Nanobody substitutions against PhoB from Euzebya

Target, the phosphate regulon transcriptional regulatory protein PhoB (SphR), possibly a single domain of it: MRVLVVDDEPDIRFIIGTSLQRWGYETAEATNAEEAYAICRDDPPDIMLLDVSMPGETGIELLDRLRADDLIPGPTALLSAAFPGQLAGVAADHGVVHLPKPFGLEDLEDLVADLASRVTG

Starting nanobody: QVQLVESGGGSVQAGGSLRLSCAASGSISSFEEMGWFRQAPGKEREGVAALYIYFGIKYYANSVKGRFTVSLDNAKNTVYLQMNSLKPEDTALYYCAADNEAYIYDGIYLDYDYWGQGTQVTVSA

Folding the sequences together gives this model.
């Protein structure tokens, strides 16, 4: 089970990636939307964790572009500090789930386990 | 019960240095995050520095970057805040705080479960 982490902050990617590996997942990383798009096109993960607040192309804009090209790789969660009610609506419109910041690593573990349960073999 | 006890506060002239200590009564390895906070009279409490213990990642408020360093001594069960190039605006009551969970947050997380009583730092011009 391979999880793509998309976040422009190196320390956040390290914390999430290391935690995923401790929980038994394989990981891939992207630092921006262009890298994430290329991975989804060329070596798709099973699950994507996607930060919304990235410089340049945001996570929502990336998700729109991936959907237009039929490149959404599997169950996806948006990670954001945005207002949870508004982001939940945006997530629902894109068929993805949402984890608002701040969040604890226990909440992330539960979310990823839920996303993993949705991956069809 | 876990207790956090700060020490090392005091008075110093601008440009001087102090080292704050935070001793934990329980094992520091039971915490995922520890941090230093400060509150000046009439101001809101603000984060100064944080340490993700397992990951070894350190964060600092912009106002203290390059001047303050957080560190951990597992053998002494103690977290330190080395404060260099002190300014009068650093005058505050400094708190140590800790939490059993690590949080993903843009900045220094403020809602830790365990808090010390504080140690006063006064920097004169």
């Amino acid at each position: 089970m391979r999880v793509l982490v998309v976040d422009d902050e190196p320390d956040i990617r390290f914390i999430i990636g290391t935690s995923l590996q401790r929980w038994g997942y394989e990981t891939a990383e992207a630092t921006n939307a262009e890298e994430a798009y290329a991975i989804c096109r060329d070596d798709p993960p099973d699950i994507m964790l996607l930060d919304v607040s990235m410089p340049g192309e945001t996570g929502i804009e990336l998700l729109d572009r991936l959907r237009a090209d039929d490149l959404i790789p599997g169950p996806t969660a948006l990670l954001s500090a945005a207002f949870p009610g508004q982001l939940a609506g945006v997530a629902a419109d894109h068929g993805v789930v949402h984890l608002p910041k701040p969040f604890g690593l226990e909440d992330l573990e539960d979310l990823v386990a839920d996303l993993a349960s949705r991956v069809t073999g | 019960q876990v207790q956090l006890v700060e020490s090392g506060g005091g008075s110093v002239q601008a440009g001087g240095s102090l080292r704050l200590s935070c001793a934990a009564s329980g094992s520091i390895s039971s915490f995922e995050e520890m941090g230093w906070f400060r509150q000046a009279p009439g101001k809101e409490r603000e984060g100064v520095a944080a340490l993700y213990i397992y990951f070894g990642i350190k964060y600092y408020a912009n106002s203290v970057k390059g001047r303050f360093t957080v560190s951990l001594d597992n053998a002494k069960n103690t977290v330190y805040l080395q404060m260099n190039s002190l300014k009068p605006e650093d005058t505050a009551l400094y708190y140590c705080a800790a939490d059993n969970e690590a949080y993903i947050y843009d900045g220094i997380y403020l809602d830790y479960d365990y808090w010390g009583q504080g140690t006063q730092v006064t920097v004169s011009a």

The target site combines a helical face, including D11, I12, F14, I15, I16, T18 and R22, with a loop from K101 to G104 that leads into helical L105 and E106. The nanobody's CDR2 meets the helical face, while CDR3 runs along the loop. Numbering is sequential along each chain, without an antibody scheme.

All structures and binding effects here come from prediction, and none from measurement. Each mutant changes the nanobody and is compared with the reference, the best design so far, which is initially the starting sequence.

I57Y replaces a CDR2 isoleucine that rests against target D11, F14 and I15. The mutant ranks far lower. It yields no reliable binding pose, so a lack of room for the ring is only a guess.

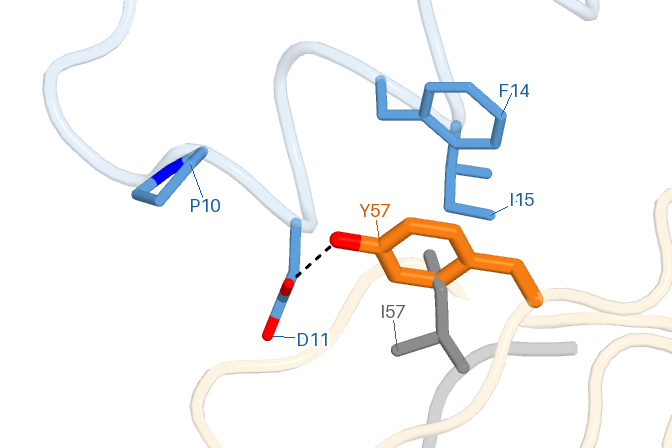
I57Y near target P10, D11, F14 and I15, with the old side chain gray, the new one orange and target residues blue. Dashes in these pictures mark polar contacts in a single prediction; the discussion ignores those that don't recur across predictions.

Y54W enlarges a CDR2 ring that lies against target R22. Computed binding goes down. Tryptophan keeps that contact and also reaches target T18, so the contacts do not explain the loss.

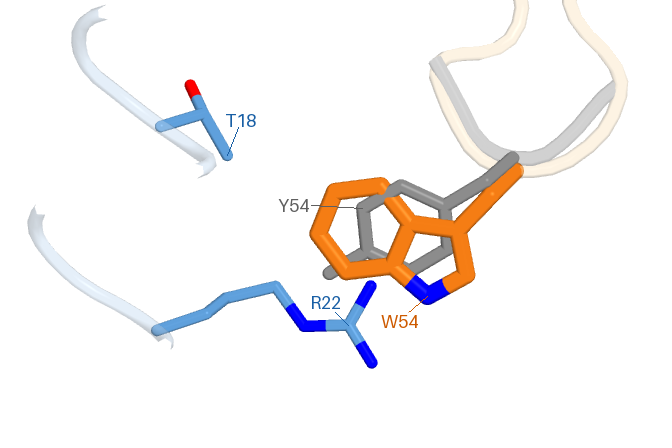
Y54W with target T18 and R22.

Y59M changes a CDR2 tyrosine that only grazes target D11 and I12. The substitution is predicted to stabilize the complex, and it enters the reference. Methionine makes no consistent target contact in this model. A flexible chain may fit the edge of the site more easily than a rigid ring.

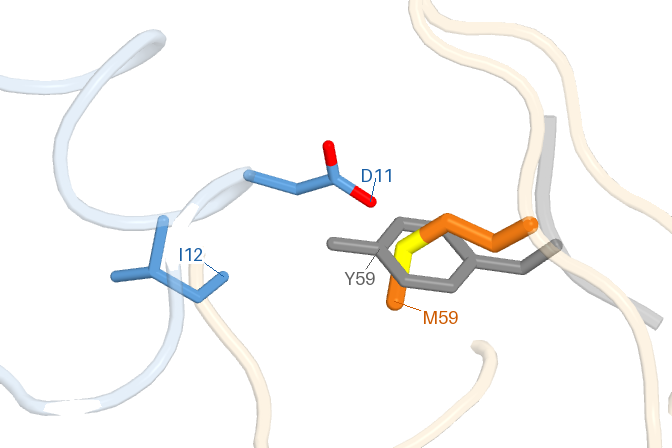
Y59M with target D11 and I12.

I57F puts phenylalanine in place of the isoleucine contacting target D11, F14 and I15. Computed binding drops steeply, and the placement of the nanobody becomes uncertain. Since phenylalanine lacks tyrosine's hydroxyl, the ring itself is the likely difficulty in both mutants.

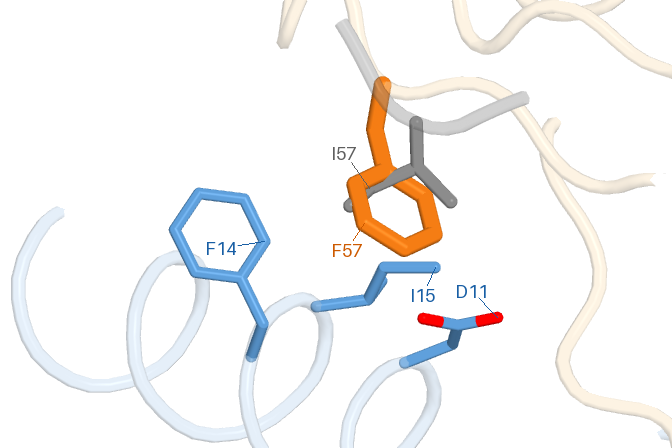
I57F with target D11, F14 and I15.

Y109G removes the CDR3 side chain that leans on target P102. This mutant ranks lower. Glycine has no lasting contact with the target, and nanobody I104 also loses a contact it makes with target I16 in the reference. The tyrosine probably both covers the proline and helps hold CDR3 in shape.

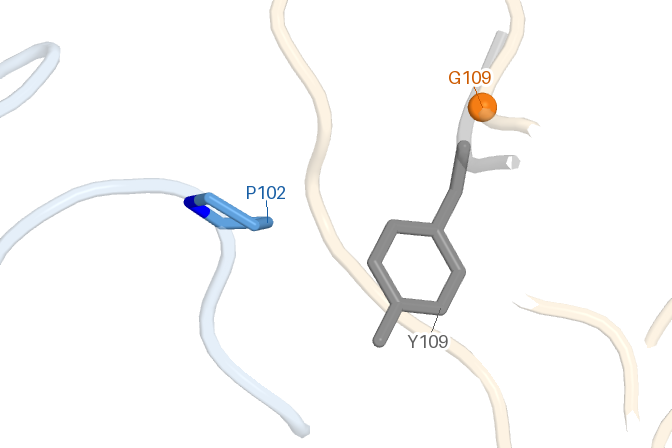
Y109G with target P102.

I57N brings a polar amide to the position beside target D11, F14 and I15. Computed binding is essentially unchanged, and the reference keeps isoleucine. Asparagine gives up target F14, stays against I15 and forms a hydrogen bond with D11. That bond may offset the lost nonpolar contact, suggesting that compact size matters more here than hydrophobicity.

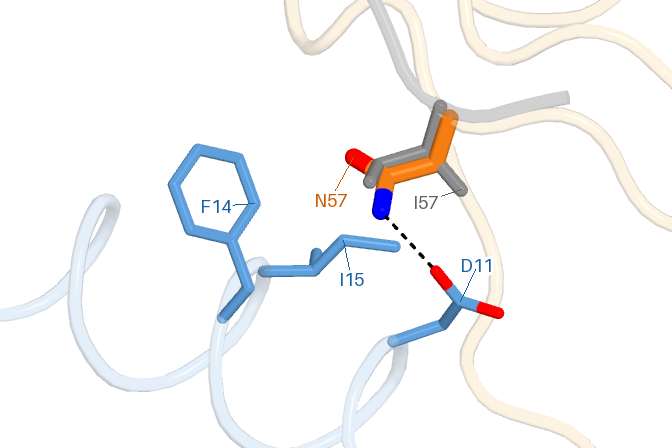
I57N with target D11, F14 and I15.

Y54R exchanges the ring next to target R22 for a positive side chain. The mutant ranks about level with the reference and is not kept. The two arginines sit close together despite their like charges, perhaps because solvent screens them. The tyrosine's contact appears dispensable.

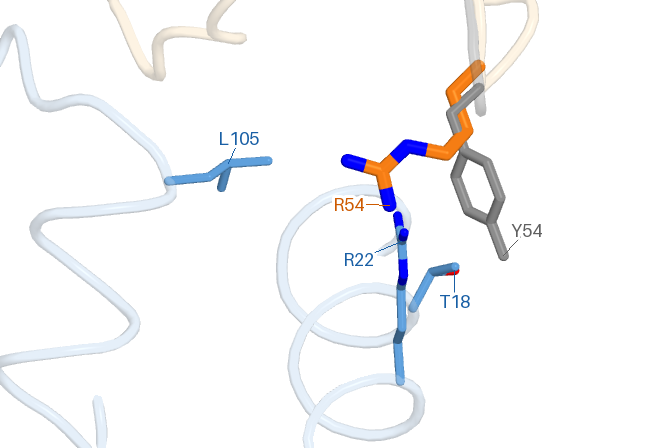
Y54R with target T18, R22 and L105.

D106Y replaces the CDR3 aspartate that forms a salt bridge with target K101. The change is predicted to destabilize the complex. Tyrosine contacts target I12, A81 and K101 and hydrogen-bonds to D51 and K101, but the charge pair is gone, and nanobody I104 loses touch with target I16. The added contacts apparently do not repay those losses.

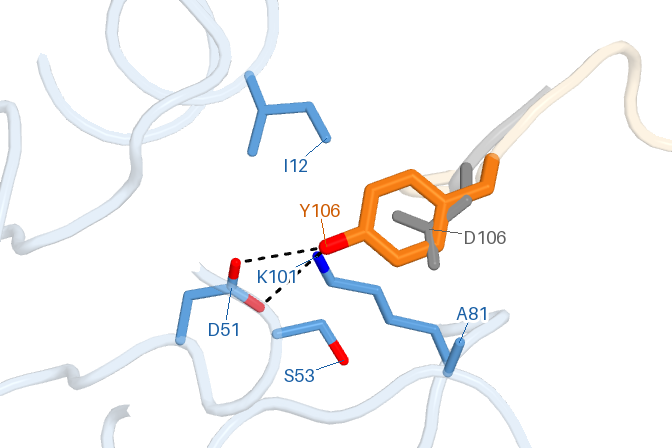
D106Y with target I12, D51, S53, A81 and K101.

Y103W swaps a CDR3 tyrosine lying over target F103 and G104 for tryptophan. Computed binding goes up, and the reference now carries Y59M/Y103W. The indole retains both contacts and extends to target P102. Its broad face probably covers more of this loop, where glycine leaves the backbone accessible.

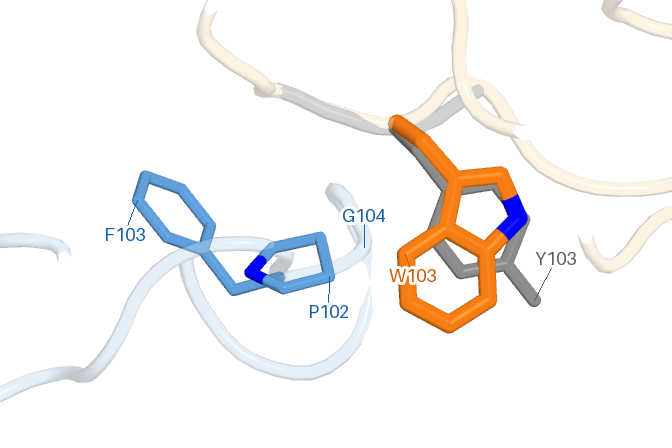
Y103W with target P102, F103 and G104.

E101Y alters a CDR3 glutamate that touches target G104 and E106 and hydrogen-bonds to the backbone of L105 and E106, although it sits near the negative charge of E106. The mutant ranks lower. Tyrosine retains only contact with target E106. A carboxylate suits the exposed backbone NH groups at the start of a helix, and those bonds likely outweigh the repulsion.

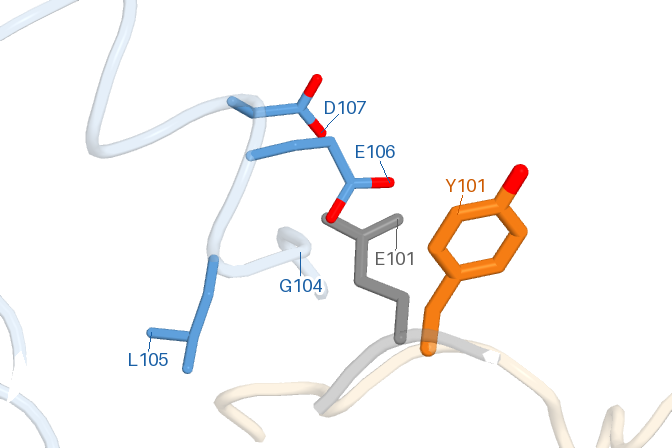
E101Y with target G104, L105, E106 and D107.

F55D puts a charge in place of the CDR2 ring nestled among target F14, I15, T18 and L105. It is predicted to destabilize the complex severely. No dependable pose emerges, but a short carboxylate would be expected to fill this largely nonpolar patch poorly and to resist shedding its water.

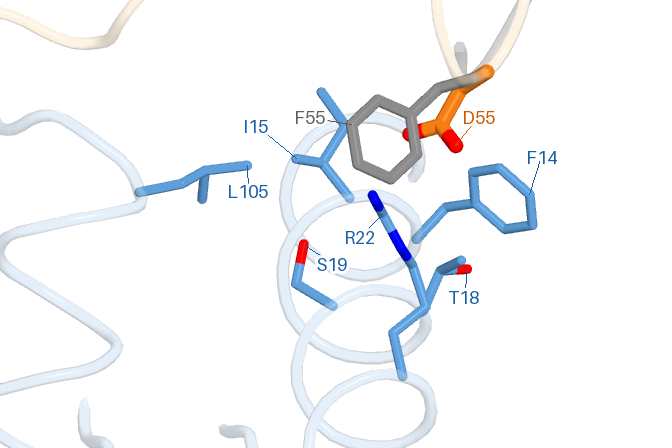
F55D laid onto the earlier design's pose, with target F14, I15, T18, S19, R22 and L105.

I104L shifts the branch point of a CDR3 side chain that contacts target I12, I15, F103 and L105, while its backbone hydrogen-bonds to that of F103. Computed binding goes down. Leucine keeps the backbone bond and touches target I15, I16 and F103, but loses I12 and L105. With size and hydrophobicity nearly equal, shape is the probable cause.

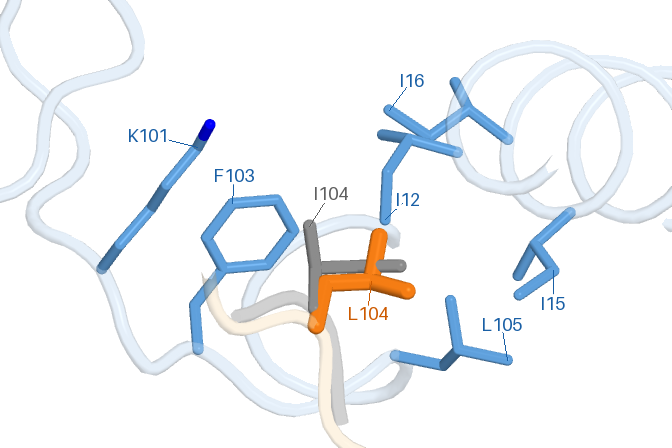
I104L with target I12, I15, I16, K101, F103 and L105.

Y105S shrinks a CDR3 residue that rests on target P102. The mutant ranks higher, making Y59M/Y103W/Y105S the reference. Serine only brushes the proline, so direct contact does not account for the gain. With nanobody W103 and Y109 already against that residue, a smaller neighbor may ease crowding.

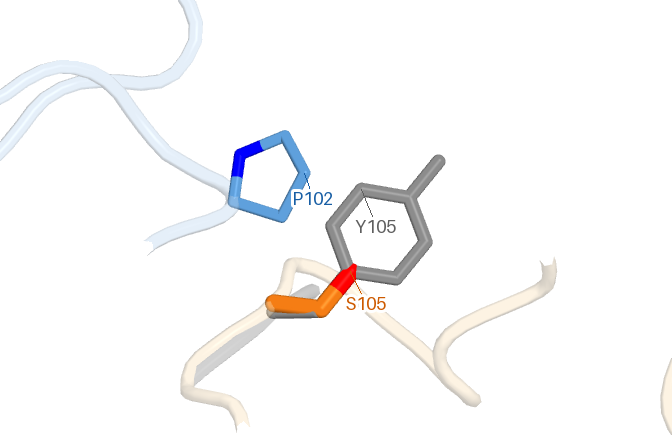
Y105S with target P102.

I57F is tested on this updated reference, where isoleucine still meets target D11, F14 and I15. Once again it ranks far lower. This time a pose is obtained, and phenylalanine touches the same residues. The contacts give no explanation, though a strained fit would agree with the earlier aromatic mutants.

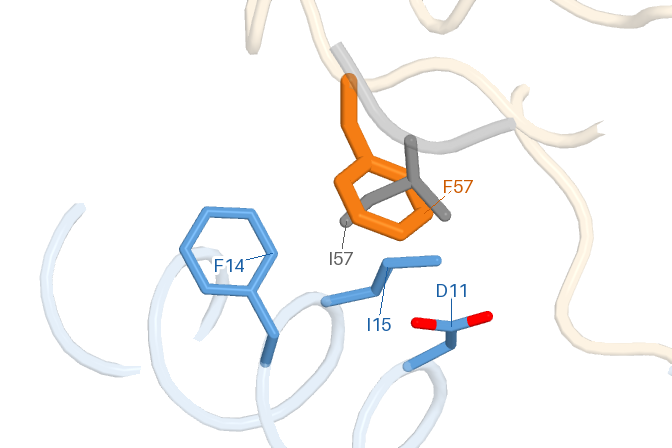
I57F in the updated reference, with target D11, F14 and I15.

M59Y restores the original tyrosine at a position where methionine now contacts target I12. The reversal is predicted to destabilize the complex. Tyrosine holds no stable target contact, which supports the idea that a flexible nonpolar chain settles better here. Methionine is thus favored in both backgrounds.

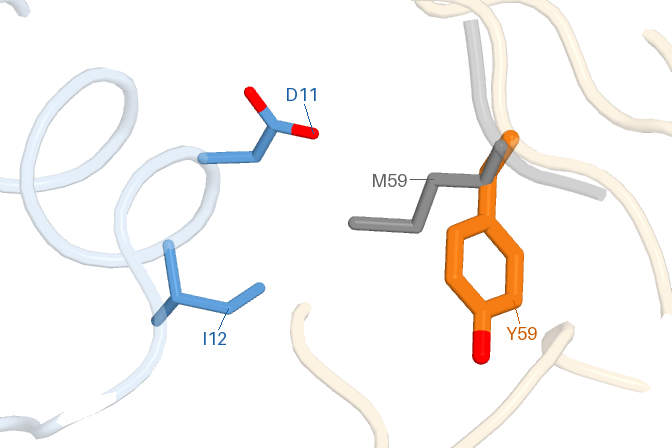
M59Y with target D11 and I12.

A102L enlarges a CDR3 alanine that touches target L105 and shares a backbone hydrogen bond with it. Computed binding falls sharply. Leucine preserves both interactions and reaches target I15, but its neighbors pay: nanobody F55 loses target L105, I57 loses target F14, and I104 loses target I15. The added bulk seems to wedge the hydrophobic core of the interface apart.

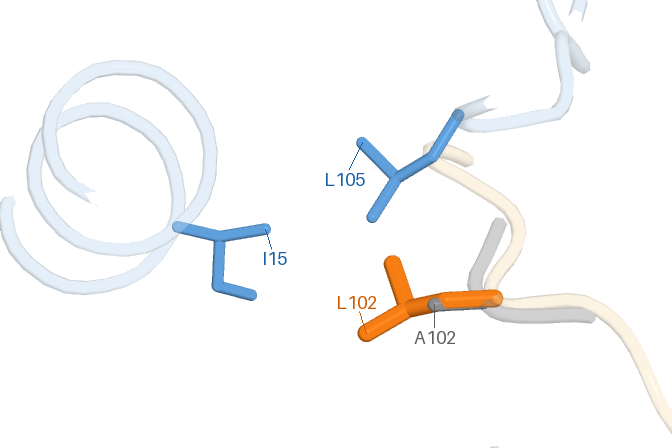
A102L with target I15 and L105.

S105N lengthens the CDR3 serine that skims target P102. The ranking hardly moves, and serine stays. Asparagine makes fuller contact with the proline without a predicted benefit, suggesting that this position accepts small polar residues and gains little from touching the target.

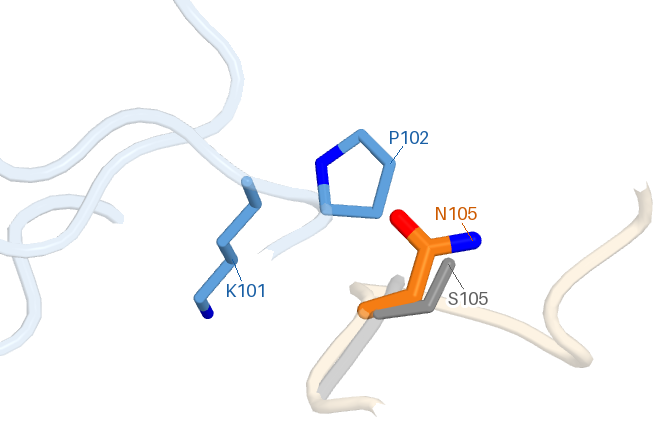
S105N with target K101 and P102.

The best design overall is Y59M/Y103W/Y105S. It ranks far higher than the starting nanobody, and its interface is predicted with confidence.

Final sequence: QVQLVESGGGSVQAGGSLRLSCAASGSISSFEEMGWFRQAPGKEREGVAALYIYFGIKMYANSVKGRFTVSLDNAKNTVYLQMNSLKPEDTALYYCAADNEAWISDGIYLDYDYWGQGTQVTVSA

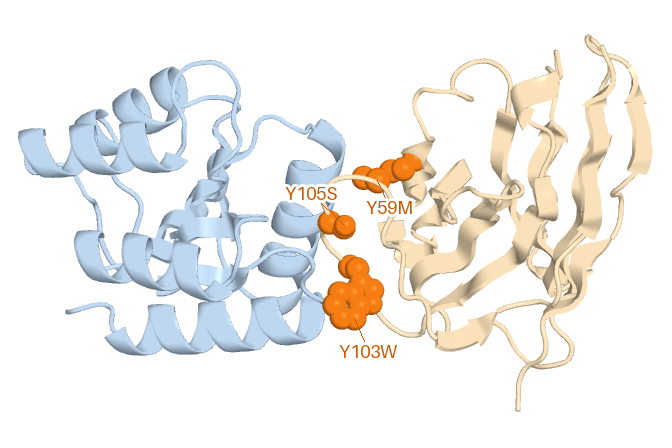
The final complex, with the target pale blue, the nanobody pale orange and the side chains that differ from the start shown as orange spheres.

The predictions favor a closely fitted hydrophobic core around target I15 and L105. On the nanobody, that means phenylalanine at 55, isoleucine at 104 and a small alanine at 102, with the backbones of 102 and 104 bonded to the target's. Position 57 needs a compact side chain, either isoleucine or asparagine, while 59 prefers methionine to tyrosine. Nanobody Y52 also contacts target I15, but its contribution is untested.

Along the target loop, the predictions favor tryptophan at nanobody position 103, tyrosine at 109 and a small polar residue at 105. Both acidic residues are worth keeping: nanobody E101 for the backbone of target L105 and E106, and nanobody D106 for target K101.

The nanobody changes to avoid are rings at 57, aspartate at 55 and added bulk at 102, which carry the largest predicted penalties. Tryptophan at 54, leucine at 104, glycine at 109 and tyrosine in place of either acid also lower computed binding. Extra contacts are a poor guide at this site, especially when they come at the cost of existing ones.